Engineer: The target is a toxin-antitoxin PIN domain nuclease from Asticcacaulis taihuensis: MSAILDASAILALLLKEPGSEMVATWLGEAAISSVNMAEVYSKCADRGLDPSDVKGLFAGLGVEVLSFSDRHAMVTGQLRAQTRSQGLSLGDRACLATGMVEKRRVITADRVWLTLGLDIEITSIR

The starting antibody Fv is: VH: QVQLQQPGSELVRPGASVKLSCKASGYSFTLLAFHWVKQRPGQGLEWIGNIRVWIEDTNYNEKFKRKATLTVDTSSNTAYMELSSLTSEDSAVYFCTVRLLAYWGQGTSVTVSS VL: DVVMTQTPLSLPVSLGDQASISCRSSQSLVEPDGENYLHWYLQKPGQSPKLLIYKASNLASGVPDRFSGSGSGTDFTLKISRVEAEDLGVYFCSQDFHEPHTFGGGTKLEIK

In silico complex, binder last:
Amino acid sequence: MSAILDASAILALLLKEPGSEMVATWLGEAAISSVNMAEVYSKCADRGLDPSDVKGLFAGLGVEVLSFSDRHAMVTGQLRAQTRSQGLSLGDRACLATGMVEKRRVITADRVWLTLGLDIEITSIR
Amino acid sequence: QVQLQQPGSELVRPGASVKLSCKASGYSFTLLAFHWVKQRPGQGLEWIGNIRVWIEDTNYNEKFKRKATLTVDTSSNTAYMELSSLTSEDSAVYFCTVRLLAYWGQGTSVTVSS
Amino acid sequence: DVVMTQTPLSLPVSLGDQASISCRSSQSLVEPDGENYLHWYLQKPGQSPKLLIYKASNLASGVPDRFSGSGSGTDFTLKISRVEAEDLGVYFCSQDFHEPHTFGGGTKLEIK
Repeated sequence: MSAILDASAILALLLKEPGSEMVATWLGEAAISSVNMAEVYSKCADRGLDPSDVKGLFAGLGVEVLSFSDRHAMVTGQLRAQTRSQGLSLGDRACLATGMVEKRRVITADRVWLTLGLDIEITSIR
Repeated sequence: QVQLQQPGSELVRPGASVKLSCKASGYSFTLLAFHWVKQRPGQGLEWIGNIRVWIEDTNYNEKFKRKATLTVDTSSNTAYMELSSLTSEDSAVYFCTVRLLAYWGQGTSVTVSS
Repeated sequence: DVVMTQTPLSLPVSLGDQASISCRSSQSLVEPDGENYLHWYLQKPGQSPKLLIYKASNLASGVPDRFSGSGSGTDFTLKISRVEAEDLGVYFCSQDFHEPHTFGGGTKLEIK
């Protein structure tokens, strides 16, 4: 099965954090939204990493970056009511929406997503 | 929590069509994926297909692709399954289910009789 | 299509007995993450199926812990440690790893 990764899952791989081995099992058919890739770049910038170095590290993973379309945006907005009480960010909802639109499961480091009751498969790496 | 309401029974003639309804409440309709399942008396369960409301994408078991048509109506929060060219083999209980088949309607008993 | 084979077809028990139901799939149901996409349902007379166990071993909300699921790949087992009257009915396994989604033929748990 193919998967959509959230920013935390990709960061676990790039920075060799706990859960990286689980994320690695999905790399054959994994993708990430460009919105969540922007979060990855932002988090790496906070750590002083140059974007070209991050791009180089990411390129070695074989993960596809998916463009964020108007269809993704509409579903991101629709998720607001269902996810508001759990405090999911716009980026979190963008990841979930990408899984929903692309008909792919979502891989995350955040167990709260398991409680959302959504009509997609969600896997937590921790 | 999500609730699914289905009519209890439908009596139909051979060769006709019937449109079964599944009304959802207690959950955001556009975030649901509706699955339909057939159960004939004394037989197991058969998956017919699904429809994802947020993109209105349909996916059918090949066995039912020429029998069933799945639609949704967001204005009424209702999913529909139309069964065409009815025969006695279509006499069954038809369930709608959501949340990765965790929540089920009570089923509609379809009886095809002359 | 993935064929789901349940045994036994009928399982007569006395209340308080242990019960064990087997489900075998014609193809592997395991994902790269080690999860098995095999689910168990109970259908009581006149009712819709109710989810008992998802992904082989996880109890659904509100399901008593006398139910347990185990197995991997193609062979799966549902166990009831002490059968109660509310447990009587027909048990189905299902898979949603391969399309079309398929169900086992059912196991009727009934009083001796």

Where does it sit?

Analyst: Every structure and binding outcome here is computed rather than measured. Numbering is sequential along each chain; H: and L: mark the antibody's heavy and light chains, and target residues have no prefix. The heavy chain covers the Gly117–Glu121 loop, Lys103 and nearby helices. The light chain meets Met1, Trp26, Arg105 and Glu121.

Engineer: Quick check on H:Asp57 to Gly, H:Arg99 to Lys and L:Glu31 to Asp: gain, loss, or wash?

Analyst: A large predicted loss. Originally, H:Asp57 forms a salt bridge with Lys103, H:Arg99 hydrogen-bonds to Gly117's backbone, and L:Glu31 lies against Met1 and Trp26. The candidate cannot be placed reliably, so its contacts are unknown.

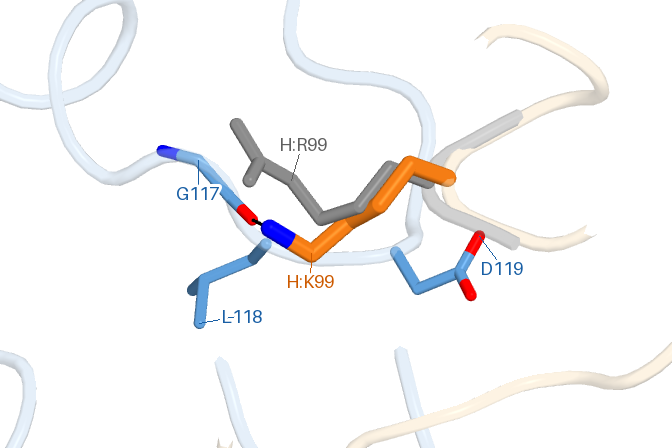
H:Arg99 to Lys, old side chain gray and new orange, beside target Gly117, Leu118 and Asp119 in blue. Throughout, dashed lines are the polar contacts of just the one model drawn; the text goes by what most predictions agree on, which may be fewer bonds.

Engineer: Are H:Ile55 to Trp, L:Pro32 to Leu and L:Tyr37 to Ala favourable for binding?

Analyst: No, strongly unfavourable in the prediction, with no dependable pose. Tryptophan may crowd the space H:Ile55 occupies by Arg71 and Lys103, and alanine cannot supply L:Tyr37's hydrogen bond to Arg105.

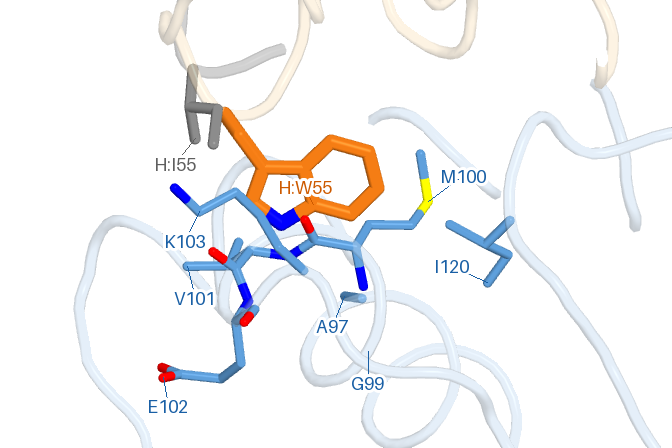
H:Ile55 to Trp, overlaid on the earlier pose near Met100, Val101 and Lys103.

Engineer: Suppose we have H:Leu32 to Trp, H:Asp57 to Ser and L:Glu31 to Gly. A poorer binder?

Analyst: Yes, predicted to be far poorer. Serine reduces the Lys103 salt bridge to a hydrogen bond, and glycine leaves Met1 and Trp26. H:Trp32 bonds to Gly117's backbone, but H:Tyr27 loses its own bond there.

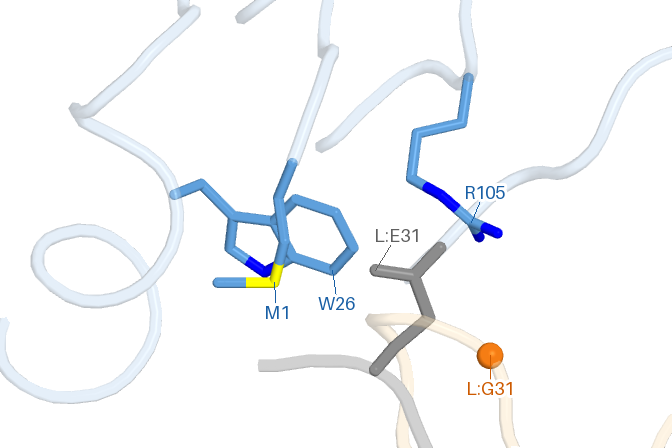
L:Glu31 to Gly, with Met1, Trp26 and Arg105.

Engineer: H:Arg52 to Tyr, L:Asp33 to Gly and L:Tyr37 to Met: gain, loss, or wash?

Analyst: A large predicted gain, making this the incumbent. H:Tyr52 still rests on Lys103, plausibly without arginine's charge repulsion. L:Gly33 trades an Arg105 salt bridge for a backbone hydrogen bond to Thr25, while L:Met37 leaves Arg105 but stays against Glu121. H:Arg99 also gains a salt bridge to Asp119. No change can be credited alone.

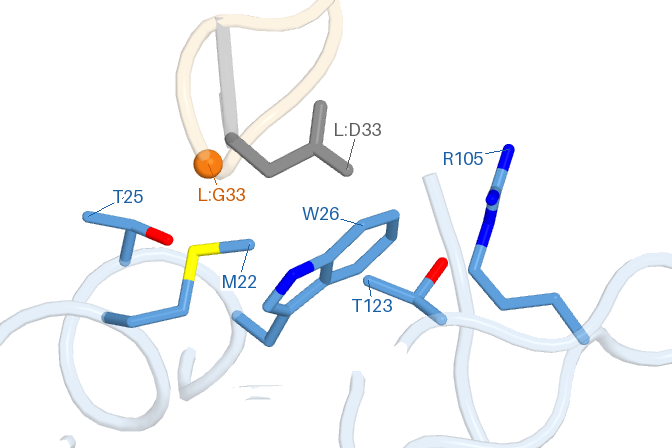
L:Asp33 to Gly, with Met22, Thr25, Trp26 and Arg105.

Engineer: On that incumbent, are H:Tyr52 to Asp, H:Asp57 to Tyr and L:Met37 to Leu favourable?

Analyst: No, computed as unfavourable. H:Tyr57 touches Lys103 without a salt bridge, and H:Asp52 hardly reaches it, suggesting that the acid's placement matters. Leucine also gives up the packing against Glu121.

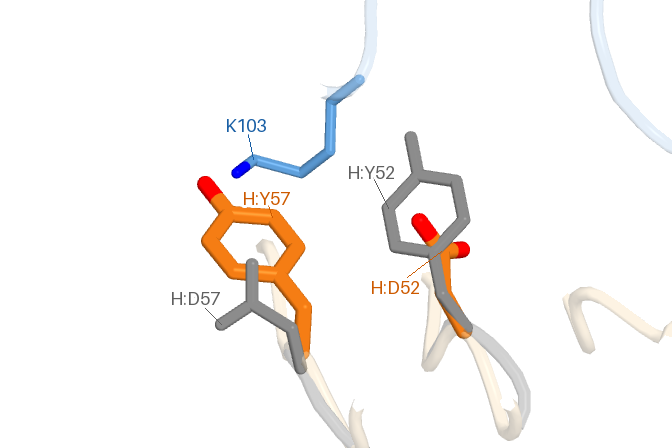
H:Asp57 to Tyr and H:Tyr52 to Asp, around Lys103.

Engineer: With H:Ala33 to Asn, H:Trp54 to Asn and H:Glu56 to Leu, would binding be poorer?

Analyst: Yes, much poorer as modelled. H:Trp54 covers hydrophobic Val75, Met100 and Ile120 and hydrogen-bonds to Met100's backbone; small, polar asparagine only grazes that patch. H:Asn33 keeps its backbone bond to Asp119, but H:Arg99's salt bridge disappears. Neither residue at H:56 makes lasting contact.

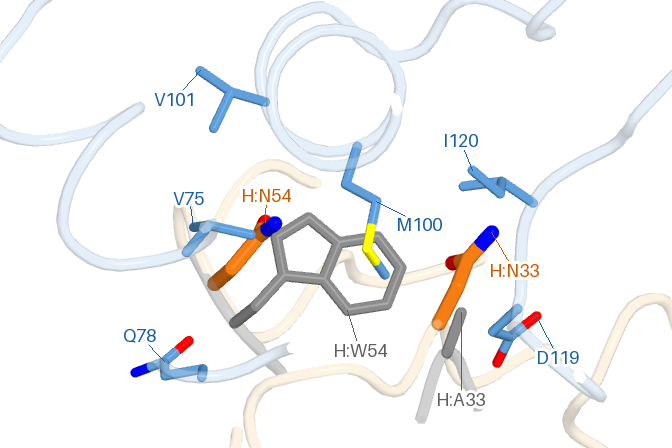
H:Trp54 to Asn and H:Ala33 to Asn, with Val75, Met100 and Asp119.

Engineer: Quick check on H:Ala33 to Tyr, L:Glu31 to Lys and L:Met37 to Tyr: gain, loss, or wash?

Analyst: A large computed loss, without a trustworthy pose. In the incumbent L:Glu31 pairs with Arg105, which lysine could repel. Tyrosine may also be too bulky where H:Ala33 meets Asp119.

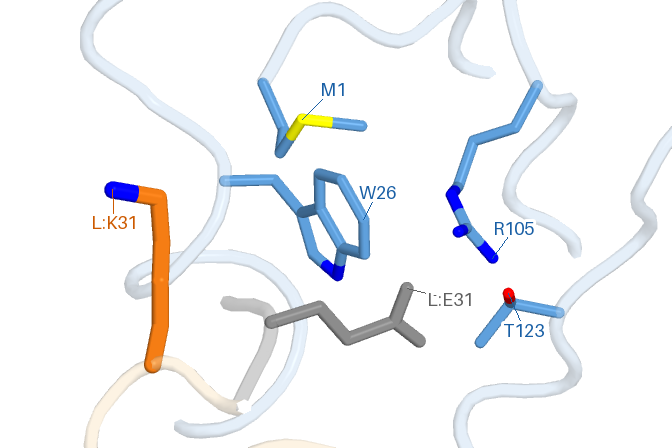
L:Glu31 to Lys, overlaid on the earlier pose near Trp26 and Arg105.

Engineer: Could you say whether H:Asp57 to Glu, H:Leu100 to Met and L:Glu31 to Leu are favourable?

Analyst: Yes, predicted favourable, and all three carry forward. The longer H:Glu57 bridges to Arg71 as well as Lys103. L:Leu31 exchanges a salt bridge for packing across Met1, Trp26 and Arg105, while H:Met100 retains leucine's contacts. Extra reach and hydrophobic cover may both contribute.

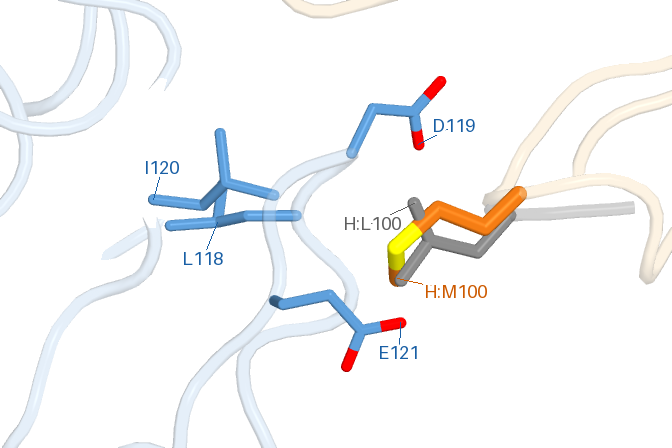
H:Leu100 to Met, beside Asp119, Ile120 and Glu121.

Engineer: Suppose H:Ile55 to Leu, H:Met100 to Pro and L:Phe97 to Leu are added. A poorer binder?

Analyst: Yes, predicted poorer than the new incumbent. Both leucines keep their predecessors' partners, but proline withdraws from Asp119–Glu121. That lost packing is the likeliest cause.

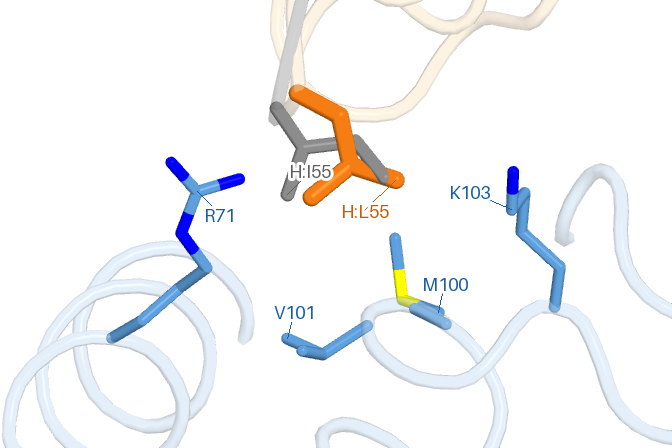
H:Ile55 to Leu, with Arg71, Val101 and Lys103.

Engineer: H:Tyr27 to Leu, H:Arg99 to Gly and L:Pro32 to Trp: gain, loss, or wash?

Analyst: A large predicted loss. Both heavy-chain changes remove hydrogen bonds to Gly117's backbone, and glycine also forfeits the Asp119 salt bridge. L:Trp32 extends from Thr25 and Trp26 to Gly28, apparently too little compensation.

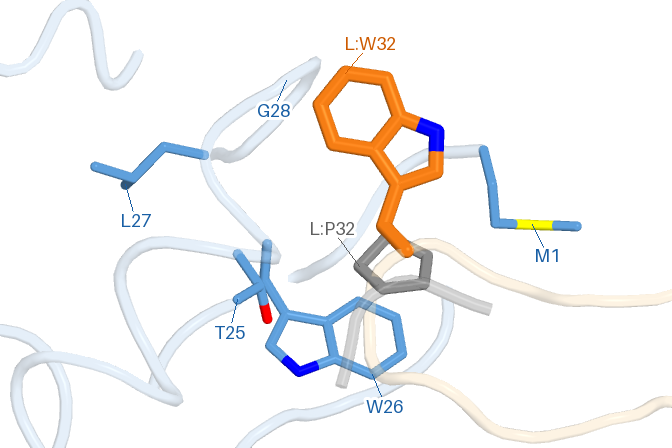
L:Pro32 to Trp, with Thr25, Trp26 and Gly28.

Engineer: Is the candidate with H:Trp54 to Leu, H:Glu57 to Asp and L:Gly33 to Val favourable?

Analyst: No, modelled as very unfavourable, and its placement is uncertain. Leucine is hydrophobic but lacks tryptophan's broad ring and its hydrogen-bond donor for Met100. The shorter aspartate may miss Arg71.

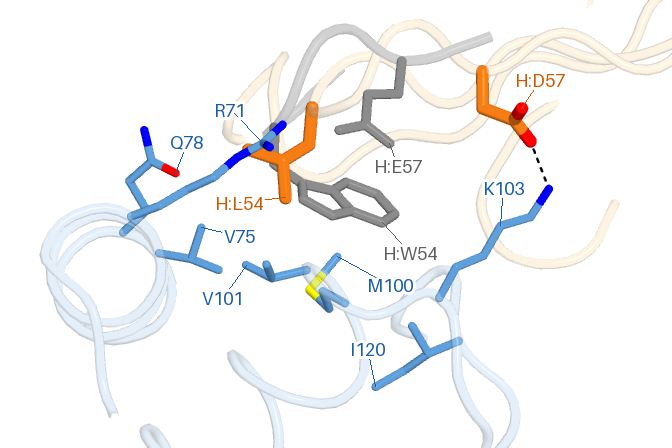
H:Trp54 to Leu and H:Glu57 to Asp, with Arg71, Val75, Met100 and Lys103.

Engineer: Given H:Trp54 to Lys, L:Pro32 to Tyr and L:Asp96 to Asn, would binding be poorer?

Analyst: Yes, far poorer by prediction, with no reliable pose. Lysine would put a charge on the hydrophobic patch, perhaps outweighing any relief from neutralising L:Asp96 near Glu121.

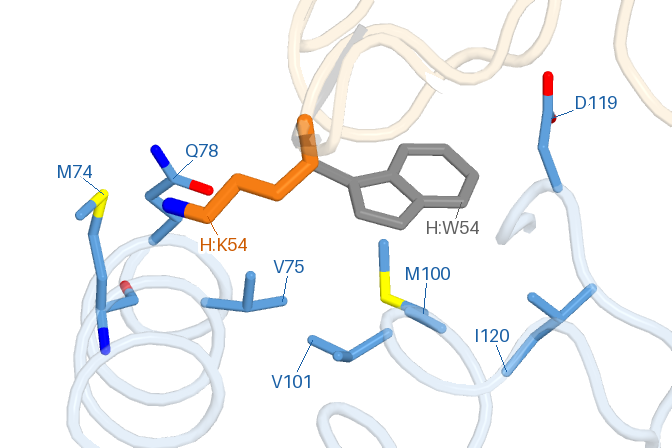
H:Trp54 to Lys, overlaid on the earlier pose near Val75, Met100 and Ile120.

Engineer: Quick check on H:Leu32 to His, H:Met100 to Tyr and L:Met37 to Tyr: gain, loss, or wash?

Analyst: A large modelled loss. H:Tyr100 adds a hydrogen bond to Asp119's backbone, L:Tyr37 bonds to Arg105 and Glu121, and H:32 remains peripheral. However, H:Tyr27 and H:Arg99 lose their bonds to Gly117. The bulky rings may win local contacts while shifting the wider fit.

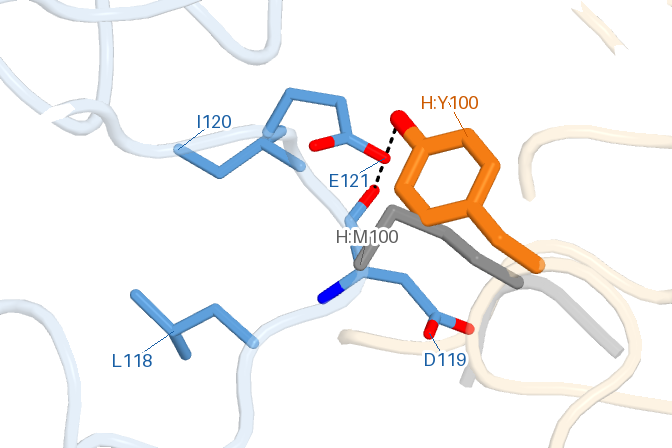
H:Met100 to Tyr, beside Asp119, Ile120 and Glu121.

Engineer: Are H:Arg99 to Thr, H:Met100 to Val and L:Gly33 to Phe favourable?

Analyst: No, predicted to be highly unfavourable. Threonine loses arginine's bonds to Gly117 and Asp119, and valine no longer reaches Glu121. L:Phe33 settles against Met22, Trp26 and Thr123, which seemingly cannot replace the hold on the loop.

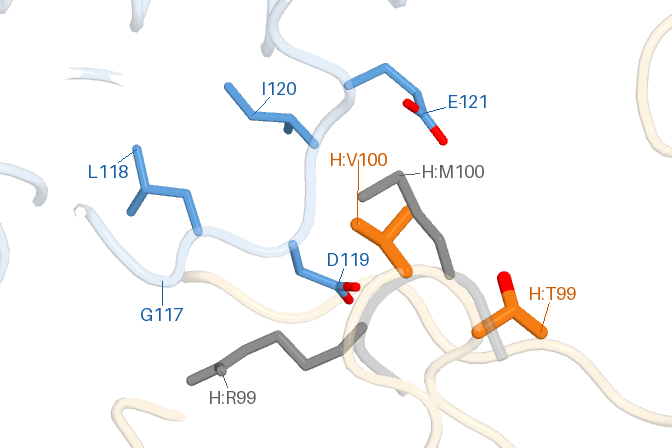
H:Met100 to Val and H:Arg99 to Thr, along Gly117–Glu121.

Engineer: Suppose we have H:Ala33 to Ile, H:Met100 to Leu and L:His98 to Gln. A poorer binder?

Analyst: No, expected to be about as good, so the incumbent stays. H:Ile33 preserves the backbone bond and packing with Asp119, and H:Leu100 still spans Asp119–Glu121. L:98 makes no steady contact either way.

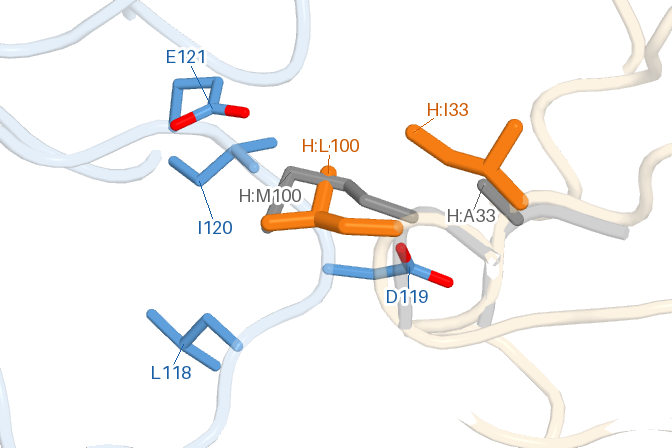
H:Met100 to Leu and H:Ala33 to Ile, along Leu118–Glu121.

Engineer: H:Thr30 to Gln, H:Leu32 to Lys and H:Tyr52 to Glu: gain, loss, or wash?

Analyst: A predicted loss. H:Gln30 gains packing on Gln78 and H:Glu52 a salt bridge to Lys103, while H:32 still only brushes Asp119. H:Tyr27 loses its Gly117 bond, which may matter, but the contacts do not clearly explain the result.

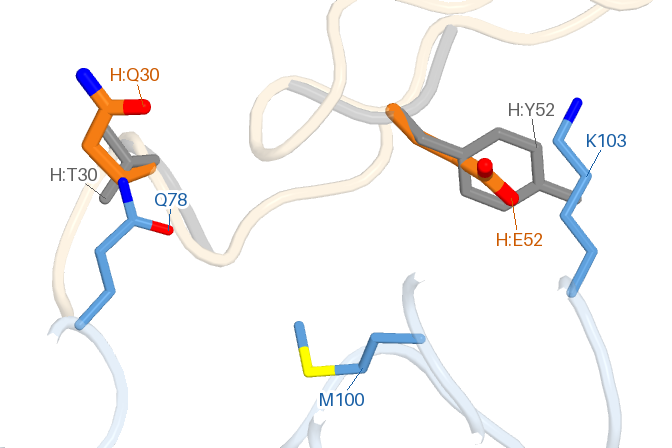
H:Tyr52 to Glu and H:Thr30 to Gln, with Gln78, Met100 and Lys103.

Engineer: Which design comes out best overall?

Analyst: The one carrying H:Tyr52, H:Glu57, H:Met100, L:Leu31, L:Gly33 and L:Met37, predicted to bind far better than the start, with a confidently modelled interface: VH: QVQLQQPGSELVRPGASVKLSCKASGYSFTLLAFHWVKQRPGQGLEWIGNIYVWIEETNYNEKFKRKATLTVDTSSNTAYMELSSLTSEDSAVYFCTVRMLAYWGQGTSVTVSS VL: DVVMTQTPLSLPVSLGDQASISCRSSQSLVLPGGENMLHWYLQKPGQSPKLLIYKASNLASGVPDRFSGSGSGTDFTLKISRVEAEDLGVYFCSQDFHEPHTFGGGTKLEIK

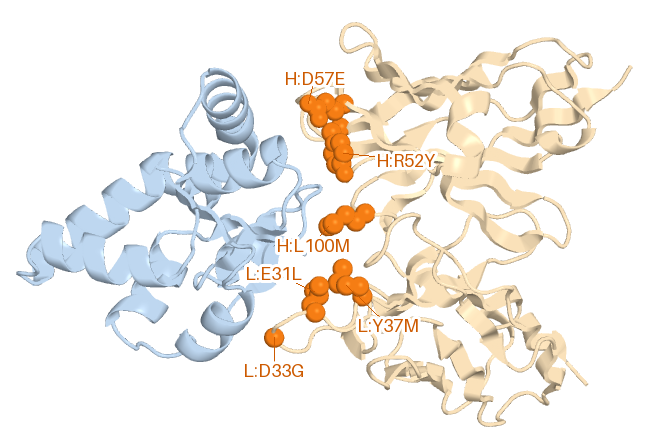
The final complex, target pale blue and binder pale orange, with side chains that differ from the start as orange spheres.

Engineer: What does this target want from a binder?

Analyst: The changes come in groups, so individual preferences are inferences. The predictions favour a firm hold on the Gly117–Glu121 loop: H:Tyr27 and H:Arg99 bonding to Gly117, that arginine pairing with Asp119, and L:Lys55 with Glu121. Methionine or leucine suits H:100, and alanine or isoleucine fits H:33.

They also favour tryptophan at H:54 on the hydrophobic patch, glutamate at H:57 reaching Arg71 and Lys103, and neutral tyrosine at H:52. On the light chain, they favour leucine at L:31 and proline at L:32 against Trp26, glycine at L:33, and flexible methionine at L:37.

They disfavour candidates that replace H:Trp54 or H:Arg99, remove the acid at H:57, or put positive charge beside Lys103 or Arg105. Extra contacts elsewhere are not expected to make up for lost bonds to Gly117.